# Mutating a nanobody against a BMC domain-containing protein

The target, a bacterial BMC domain-containing protein: MRNALGMVETMGNVGVVEASDAMVKAAEVTLVGKVNVGGGIVTTFIRGDVAAVKAATDAGAAAAERVGELRSVHVIPRPDAEIEKIVPHLNS

The starting nanobody, numbered sequentially along its chain: QVQLQESGGGLVQPGGSLRLSCAASGSIFPIILMGWYRQPPGKQREWVATIFINLGPFYADSVKGRFAISRDNAKNTVYLQMNDLKPEDTAVYYCNANTEEEGSWGQGTQVTVSS

Predicted starting complex, target first:
Amino acid sequence: MRNALGMVETMGNVGVVEASDAMVKAAEVTLVGKVNVGGGIVTTFIRGDVAAVKAATDAGAAAAERVGELRSVHVIPRPDAEIEKIVPHLNS
Amino acid sequence: QVQLQESGGGLVQPGGSLRLSCAASGSIFPIILMGWYRQPPGKQREWVATIFINLGPFYADSVKGRFAISRDNAKNTVYLQMNDLKPEDTAVYYCNANTEEEGSWGQGTQVTVSS
């Protein structure tokens, strides 16, 4: 699998909803997981081709920033194929 | 260009403990995730544990409660504390890291659990 992995870390329910909505509307990406780390901090994961993932994460970050809840953004354009074994575990 | 060096493998009796280390060097990009995989004799490589730059660890069901992964970002090093080791934990353990540019693998370190 050669799909890029994108992640946006936000704080609060509003930030999560705003970022997730913006990401799926901005490009052809799939939400593959959400991980709660406590204290209202959530990382949302997306997959798609590199350009789509970059566009989606930019849109998601902008949406989270408008509500003051963006914490971080990361993109792995060409993750190692073994990452596919981790993806099913990216929900909590 | 990320270079990974594993250490800490060896021979241990059942119920024993080992701590594996994986040091990363040579990358100008942040390492977004690091993890451990293992290949038991005659079997396919399987996932063990992963830790991300900004969130806590994930474990395969077979090692939950016995293994702990941790990360020292200042040293670009990941650790795997393996407790209550069992013969089925015998494998070559590989470190894997992914940056914004590429994924990379170490050469592996042998862990053998036998009486």

The site spans a largely hydrophobic strand surface, including target Met7, Val35, Phe45 and Ile76, a loop carrying Asp80, and a helical stretch from Glu82 to Leu90. The binder's CDR1 and CDR2 cover the strands, CDR3 meets the loop, and framework residues lie along the helical stretch.

All structures and binding effects here are model predictions, not experimental findings. Each step makes one mutation in the reference, the best design so far.

## L55T

Is L55T predicted to make this a better binder? Yes, and it becomes the reference. In CDR2, Leu55 rests on target Val35 and Phe45, whereas Thr55 sits against Thr43 and Phe45. Binder Phe52 also reaches target Leu5, while binder Asn96 eases away from target Asp80. The smaller side chain may let the loop settle more comfortably.

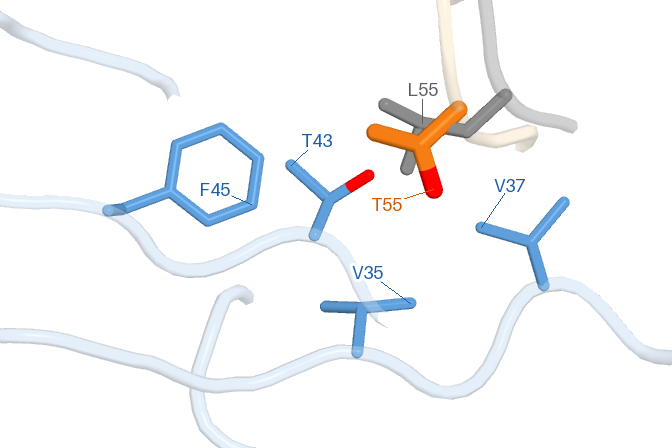
L55T, with the old side chain gray, the new one orange, and target Val35, Val37, Thr43 and Phe45 blue. In every panel, a dashed line is a polar contact in that particular model; the text counts only contacts that most of the models share.

## I32M

Would I32M be expected to raise or lower binding? Most likely lower it, by a lot. Ile32 in CDR1 lies against target Met7, His74 and Ile76, and methionine loses Met7. A flexible, unbranched chain may fit less snugly, though that lost contact alone need not explain the drop.

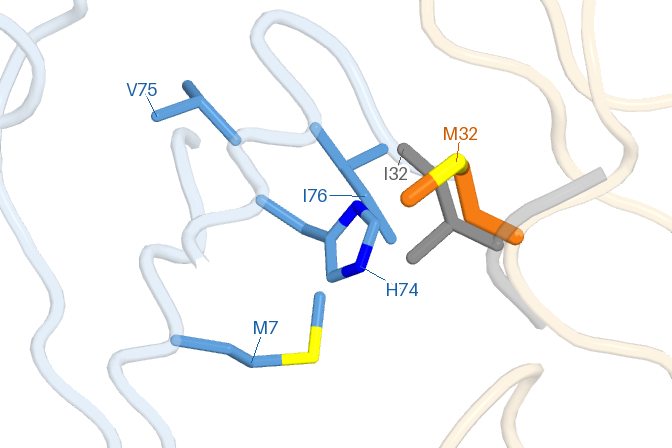
I32M beside target Met7, His74 and Ile76.

## T55V

Does the model class T55V as affinity-enhancing, affinity-reducing or neutral? Neutral, so threonine stays. Valine keeps target Thr43 and trades Phe45 for Val35 and Val37. It has threonine's shape without the hydroxyl, suggesting that this group is dispensable.

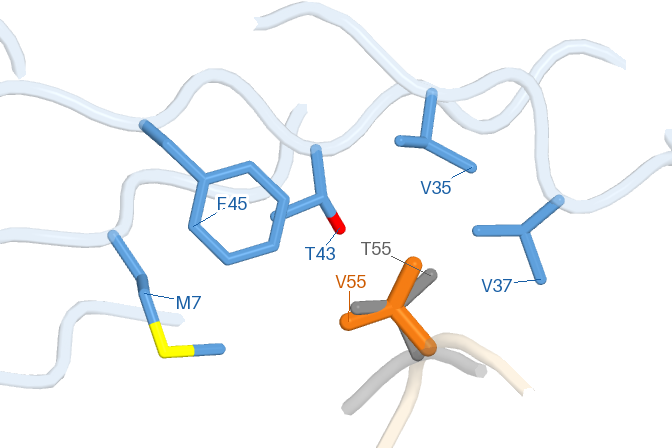
T55V beside target Val35, Val37, Thr43 and Phe45.

## T55E

Would ordering T55E be expected to give me a better binder? No, a far worse one. The model cannot place this variant reliably, so its contacts are unknown. Plausibly, a long, charged side chain is unwelcome where threonine meets target Thr43 and Phe45.

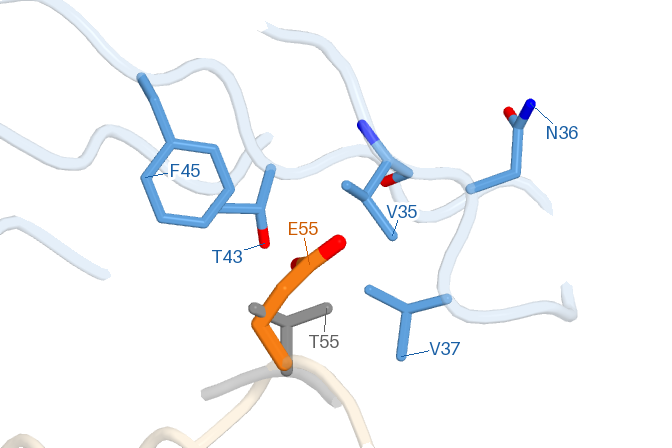
T55E laid onto the reference pose, near target Val35, Val37, Thr43 and Phe45.

## T99W

How does T99W affect predicted recognition of the target? Recognition suffers badly. Thr99 in CDR3 only grazes target Ile76, and the tryptophan variant finds no dependable binding position. The bulky ring may crowd the interface or reshape the loop.

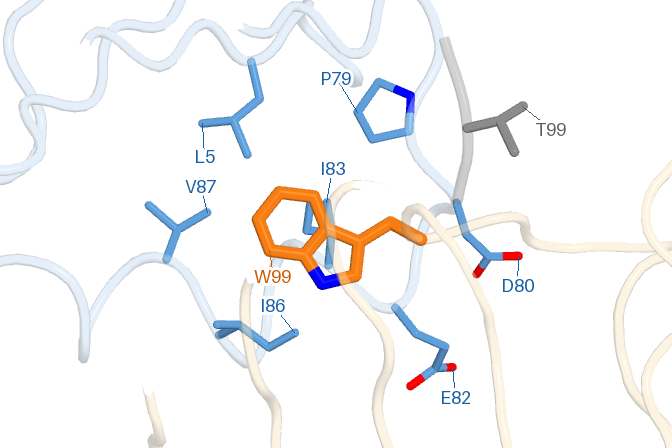
T99W laid onto the reference pose, near target Pro79, Asp80, Ile83 and Ile86.

## L33V

Does L33V make a better binder in the model? No, it is about the same and is not kept. Leu33 in CDR1 touches target Ile76 and Ile83. The shorter valine holds only Ile83, while binder Thr55 picks up target Val37. This position seems to tolerate some trimming.

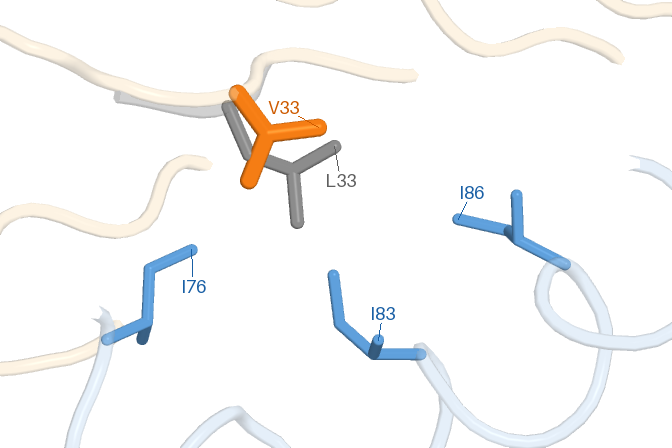
L33V beside target Ile76, Ile83 and Ile86.

## T55S

Should T55S be expected to raise or lower binding relative to the reference? Neither, so threonine remains. Serine keeps target Thr43 and exchanges Phe45 for Val35. With serine, threonine and valine about level, small size appears to matter more than polarity among uncharged residues.

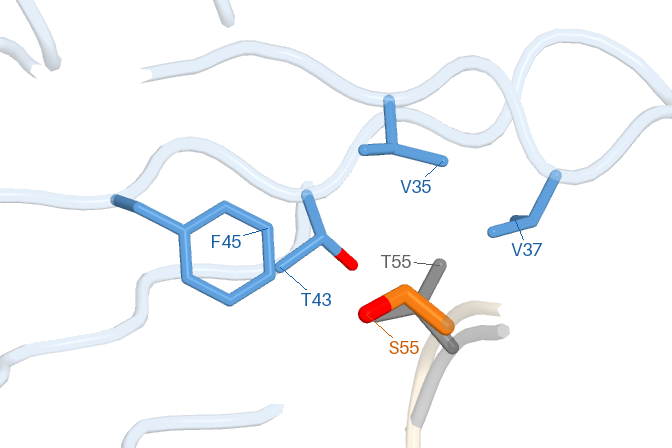
T55S beside target Val35, Thr43 and Phe45.

## I53Q

Is I53Q predicted to be affinity-enhancing, affinity-reducing or neutral? Affinity-reducing. Ile53 in CDR2 leans on target His74, which glutamine scarcely reaches, and binder Thr55 loses target Phe45. A compact hydrophobic group probably covers the histidine ring better than a flexible amide.

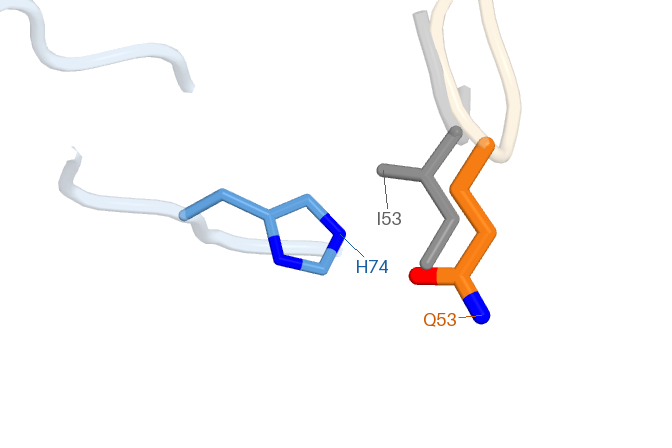
I53Q beside target His74.

## T55I

If I ordered T55I, should I expect a better binder? No, a worse one. Isoleucine adds target Val35 and Val37 to threonine's Thr43 and Phe45, but binder Ile53 comes off target His74. As perhaps with the original leucine, extra bulk may displace the loop, so broader contact need not help.

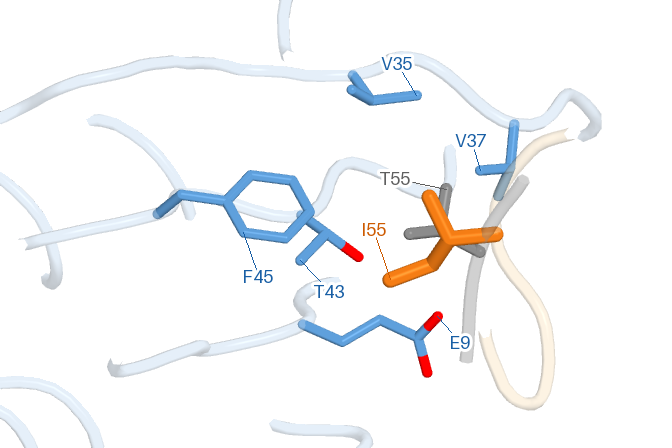
T55I beside target Val35, Val37, Thr43 and Phe45.

## L33I

What does L33I do to modelled recognition? It looks essentially the same, and leucine stays. Both isomers touch target Ile76 and Ile83. Binder Phe52 swaps target Leu5 for Ile86, and binder Asn98 loses target Ile76. Exact branching seems unimportant at position 33.

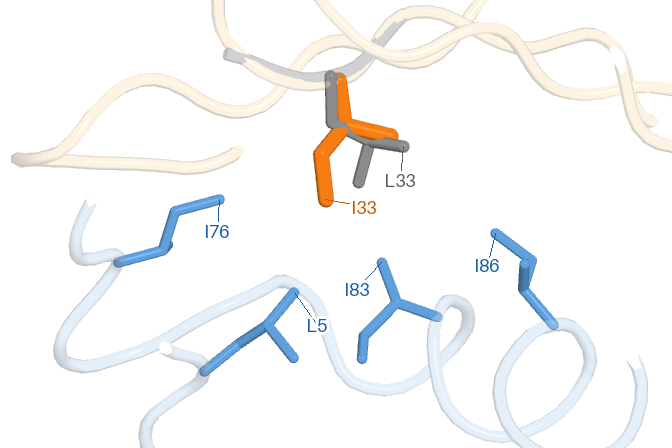
L33I beside target Leu5, Ile76, Ile83 and Ile86.

## N96K

Is the binder predicted to be better with N96K? No, worse. Asn96 in CDR3 only brushes target Asp80, whereas lysine forms a salt bridge with it and lies against Glu82. However, binder Asn98 gives up target Ile76 and its hydrogen bond to the Asp80 backbone, and binder Ile32 leaves target Met7. These losses apparently outweigh the bridge and new packing by binder Asn98 on target Ile83 and binder Thr55 on target Val37.

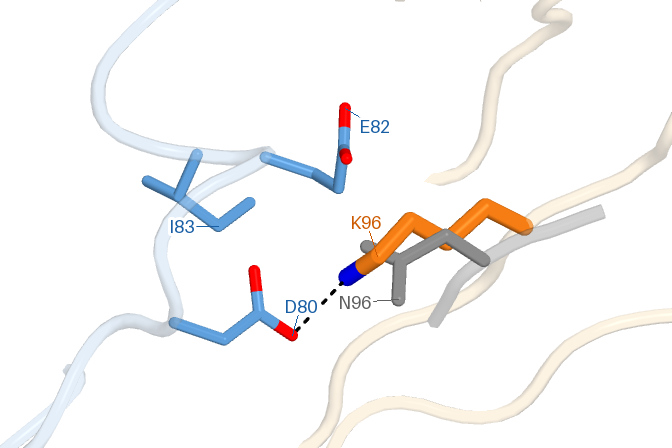
N96K beside target Asp80, Glu82 and Ile83.

## I32A

Would I32A be expected to strengthen or weaken binding? Most likely weaken it greatly, and no reliable complex emerges. Alanine removes most of the side chain that covers target Met7, His74 and Ile76. Since methionine also fares poorly, both isoleucine's bulk and its shape probably matter.

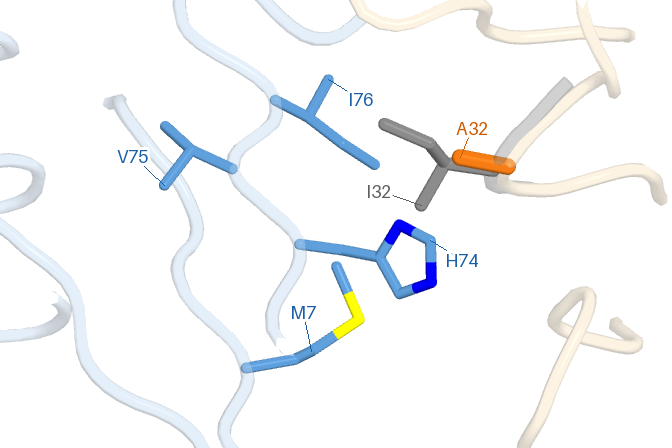
I32A beside target Met7, His74 and Ile76.

## G56L

Is G56L affinity-enhancing, affinity-reducing or neutral in the model? Affinity-enhancing, and it joins L55T in the reference. Gly56 in CDR2 makes no lasting target contact, but leucine spreads over target Val35, Val37, Thr43 and Phe45. Binder Asn54 gains a hydrogen bond to target Thr43, and binder Phe58 reaches target Phe45. Binder Thr55 relinquishes Thr43 and Phe45 on the target, and binder Ile32 loses target Met7. Position 56 seems better placed than 55 to fill this hydrophobic patch.

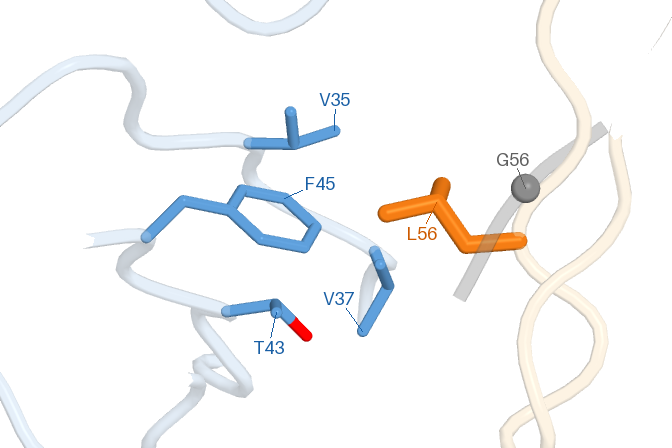
G56L beside target Val35, Val37, Thr43 and Phe45.

## N98K

Would ordering N98K get me a better predicted binder? No, a much worse one. Asn98 in CDR3 touches target Ile76 and hydrogen-bonds to the Asp80 backbone. Lysine replaces both with a salt bridge to Asp80, and binder Trp105 loses its hydrogen bond and packing with that aspartate. As with N96K, the charge pair seems to cost more than it supplies.

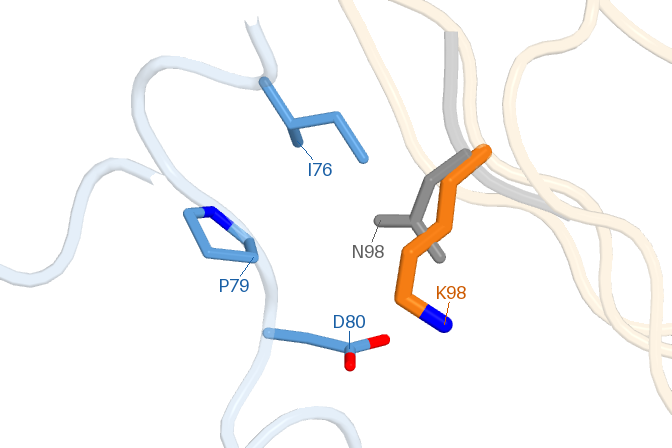
N98K beside target Ile76, Pro79 and Asp80.

## F52L

How is F52L predicted to affect recognition? Recognition suffers greatly. Phe52 in CDR2 spans target Leu5, Met7, Phe45 and Leu90, while leucine reaches only Met7 and Phe45. Binder Leu56 also loses target Phe45, although binder Ile32 regains target Met7. The broad ring probably ties the strands to the helical stretch in a way leucine cannot.

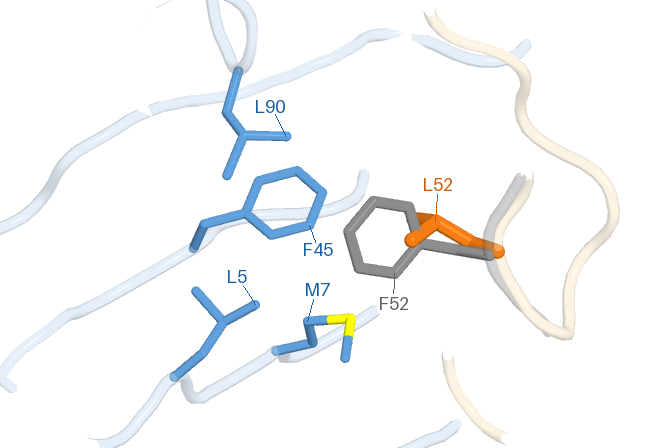
F52L beside target Leu5, Met7, Phe45 and Leu90.

## N98E

Does N98E make a better binder by prediction? Yes, and it enters the reference. Glutamate preserves asparagine's contact with target Ile76 and the hydrogen bond to the Asp80 backbone, and its longer chain adds Ile83. That packing may outweigh the repulsion expected from a negative charge close to Asp80.

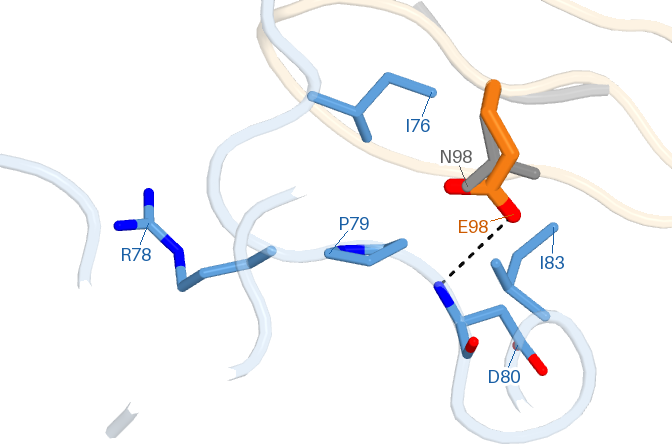
N98E beside target Ile76, Arg78, Asp80 and Ile83.

## E98G

Relative to the reference, is E98G expected to raise or lower binding? Most likely lower it sharply, with no trustworthy docked structure. Glycine removes the nearby like charge, but also the side chain that meets target Ile76 and Ile83, and it may loosen CDR3.

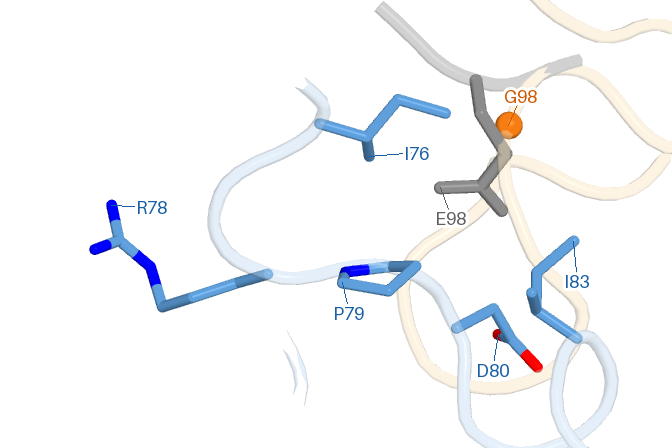
E98G laid onto the reference pose, near target Ile76, Asp80 and Ile83.

## The resulting design

The best design carries L55T, G56L and N98E. It is predicted to bind far better than the start, with a confidently modelled interface.

Its sequence: QVQLQESGGGLVQPGGSLRLSCAASGSIFPIILMGWYRQPPGKQREWVATIFINTLPFYADSVKGRFAISRDNAKNTVYLQMNDLKPEDTAVYYCNAETEEEGSWGQGTQVTVSS

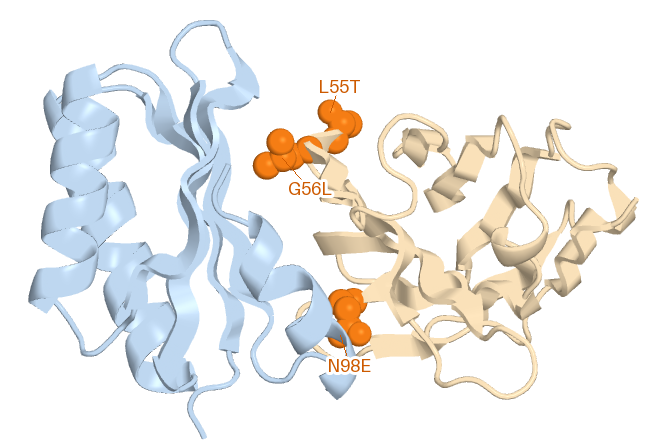
The final complex, with the target pale blue, the binder pale orange and the mutated side chains as orange spheres.

## What this target wants

Over the target's strands, the predictions favor well-fitted hydrophobic side chains: binder Ile32 against His74 and Ile76, a phenylalanine ring at 52, Ile53 against His74, and Leu56 on the patch around Val35 and Phe45. Binder position 55 does best small and uncharged, while 33 accepts leucine, isoleucine or valine.

At the target's loop, they favor binder Glu98, which packs against target Ile76 and Ile83 and keeps the hydrogen bond to the Asp80 backbone. Binder Tyr37, Arg45, Trp47, Phe58 and Trp105 engage the target from Asp80 to Leu90 in the model, though no step tests them.

The predictions argue against lysine at binder positions 96 or 98 despite the salt bridges, tryptophan at 99, bulk or negative charge at 55, glutamine at 53, methionine at 32, and shrinking the side chains at 32, 52 or 98.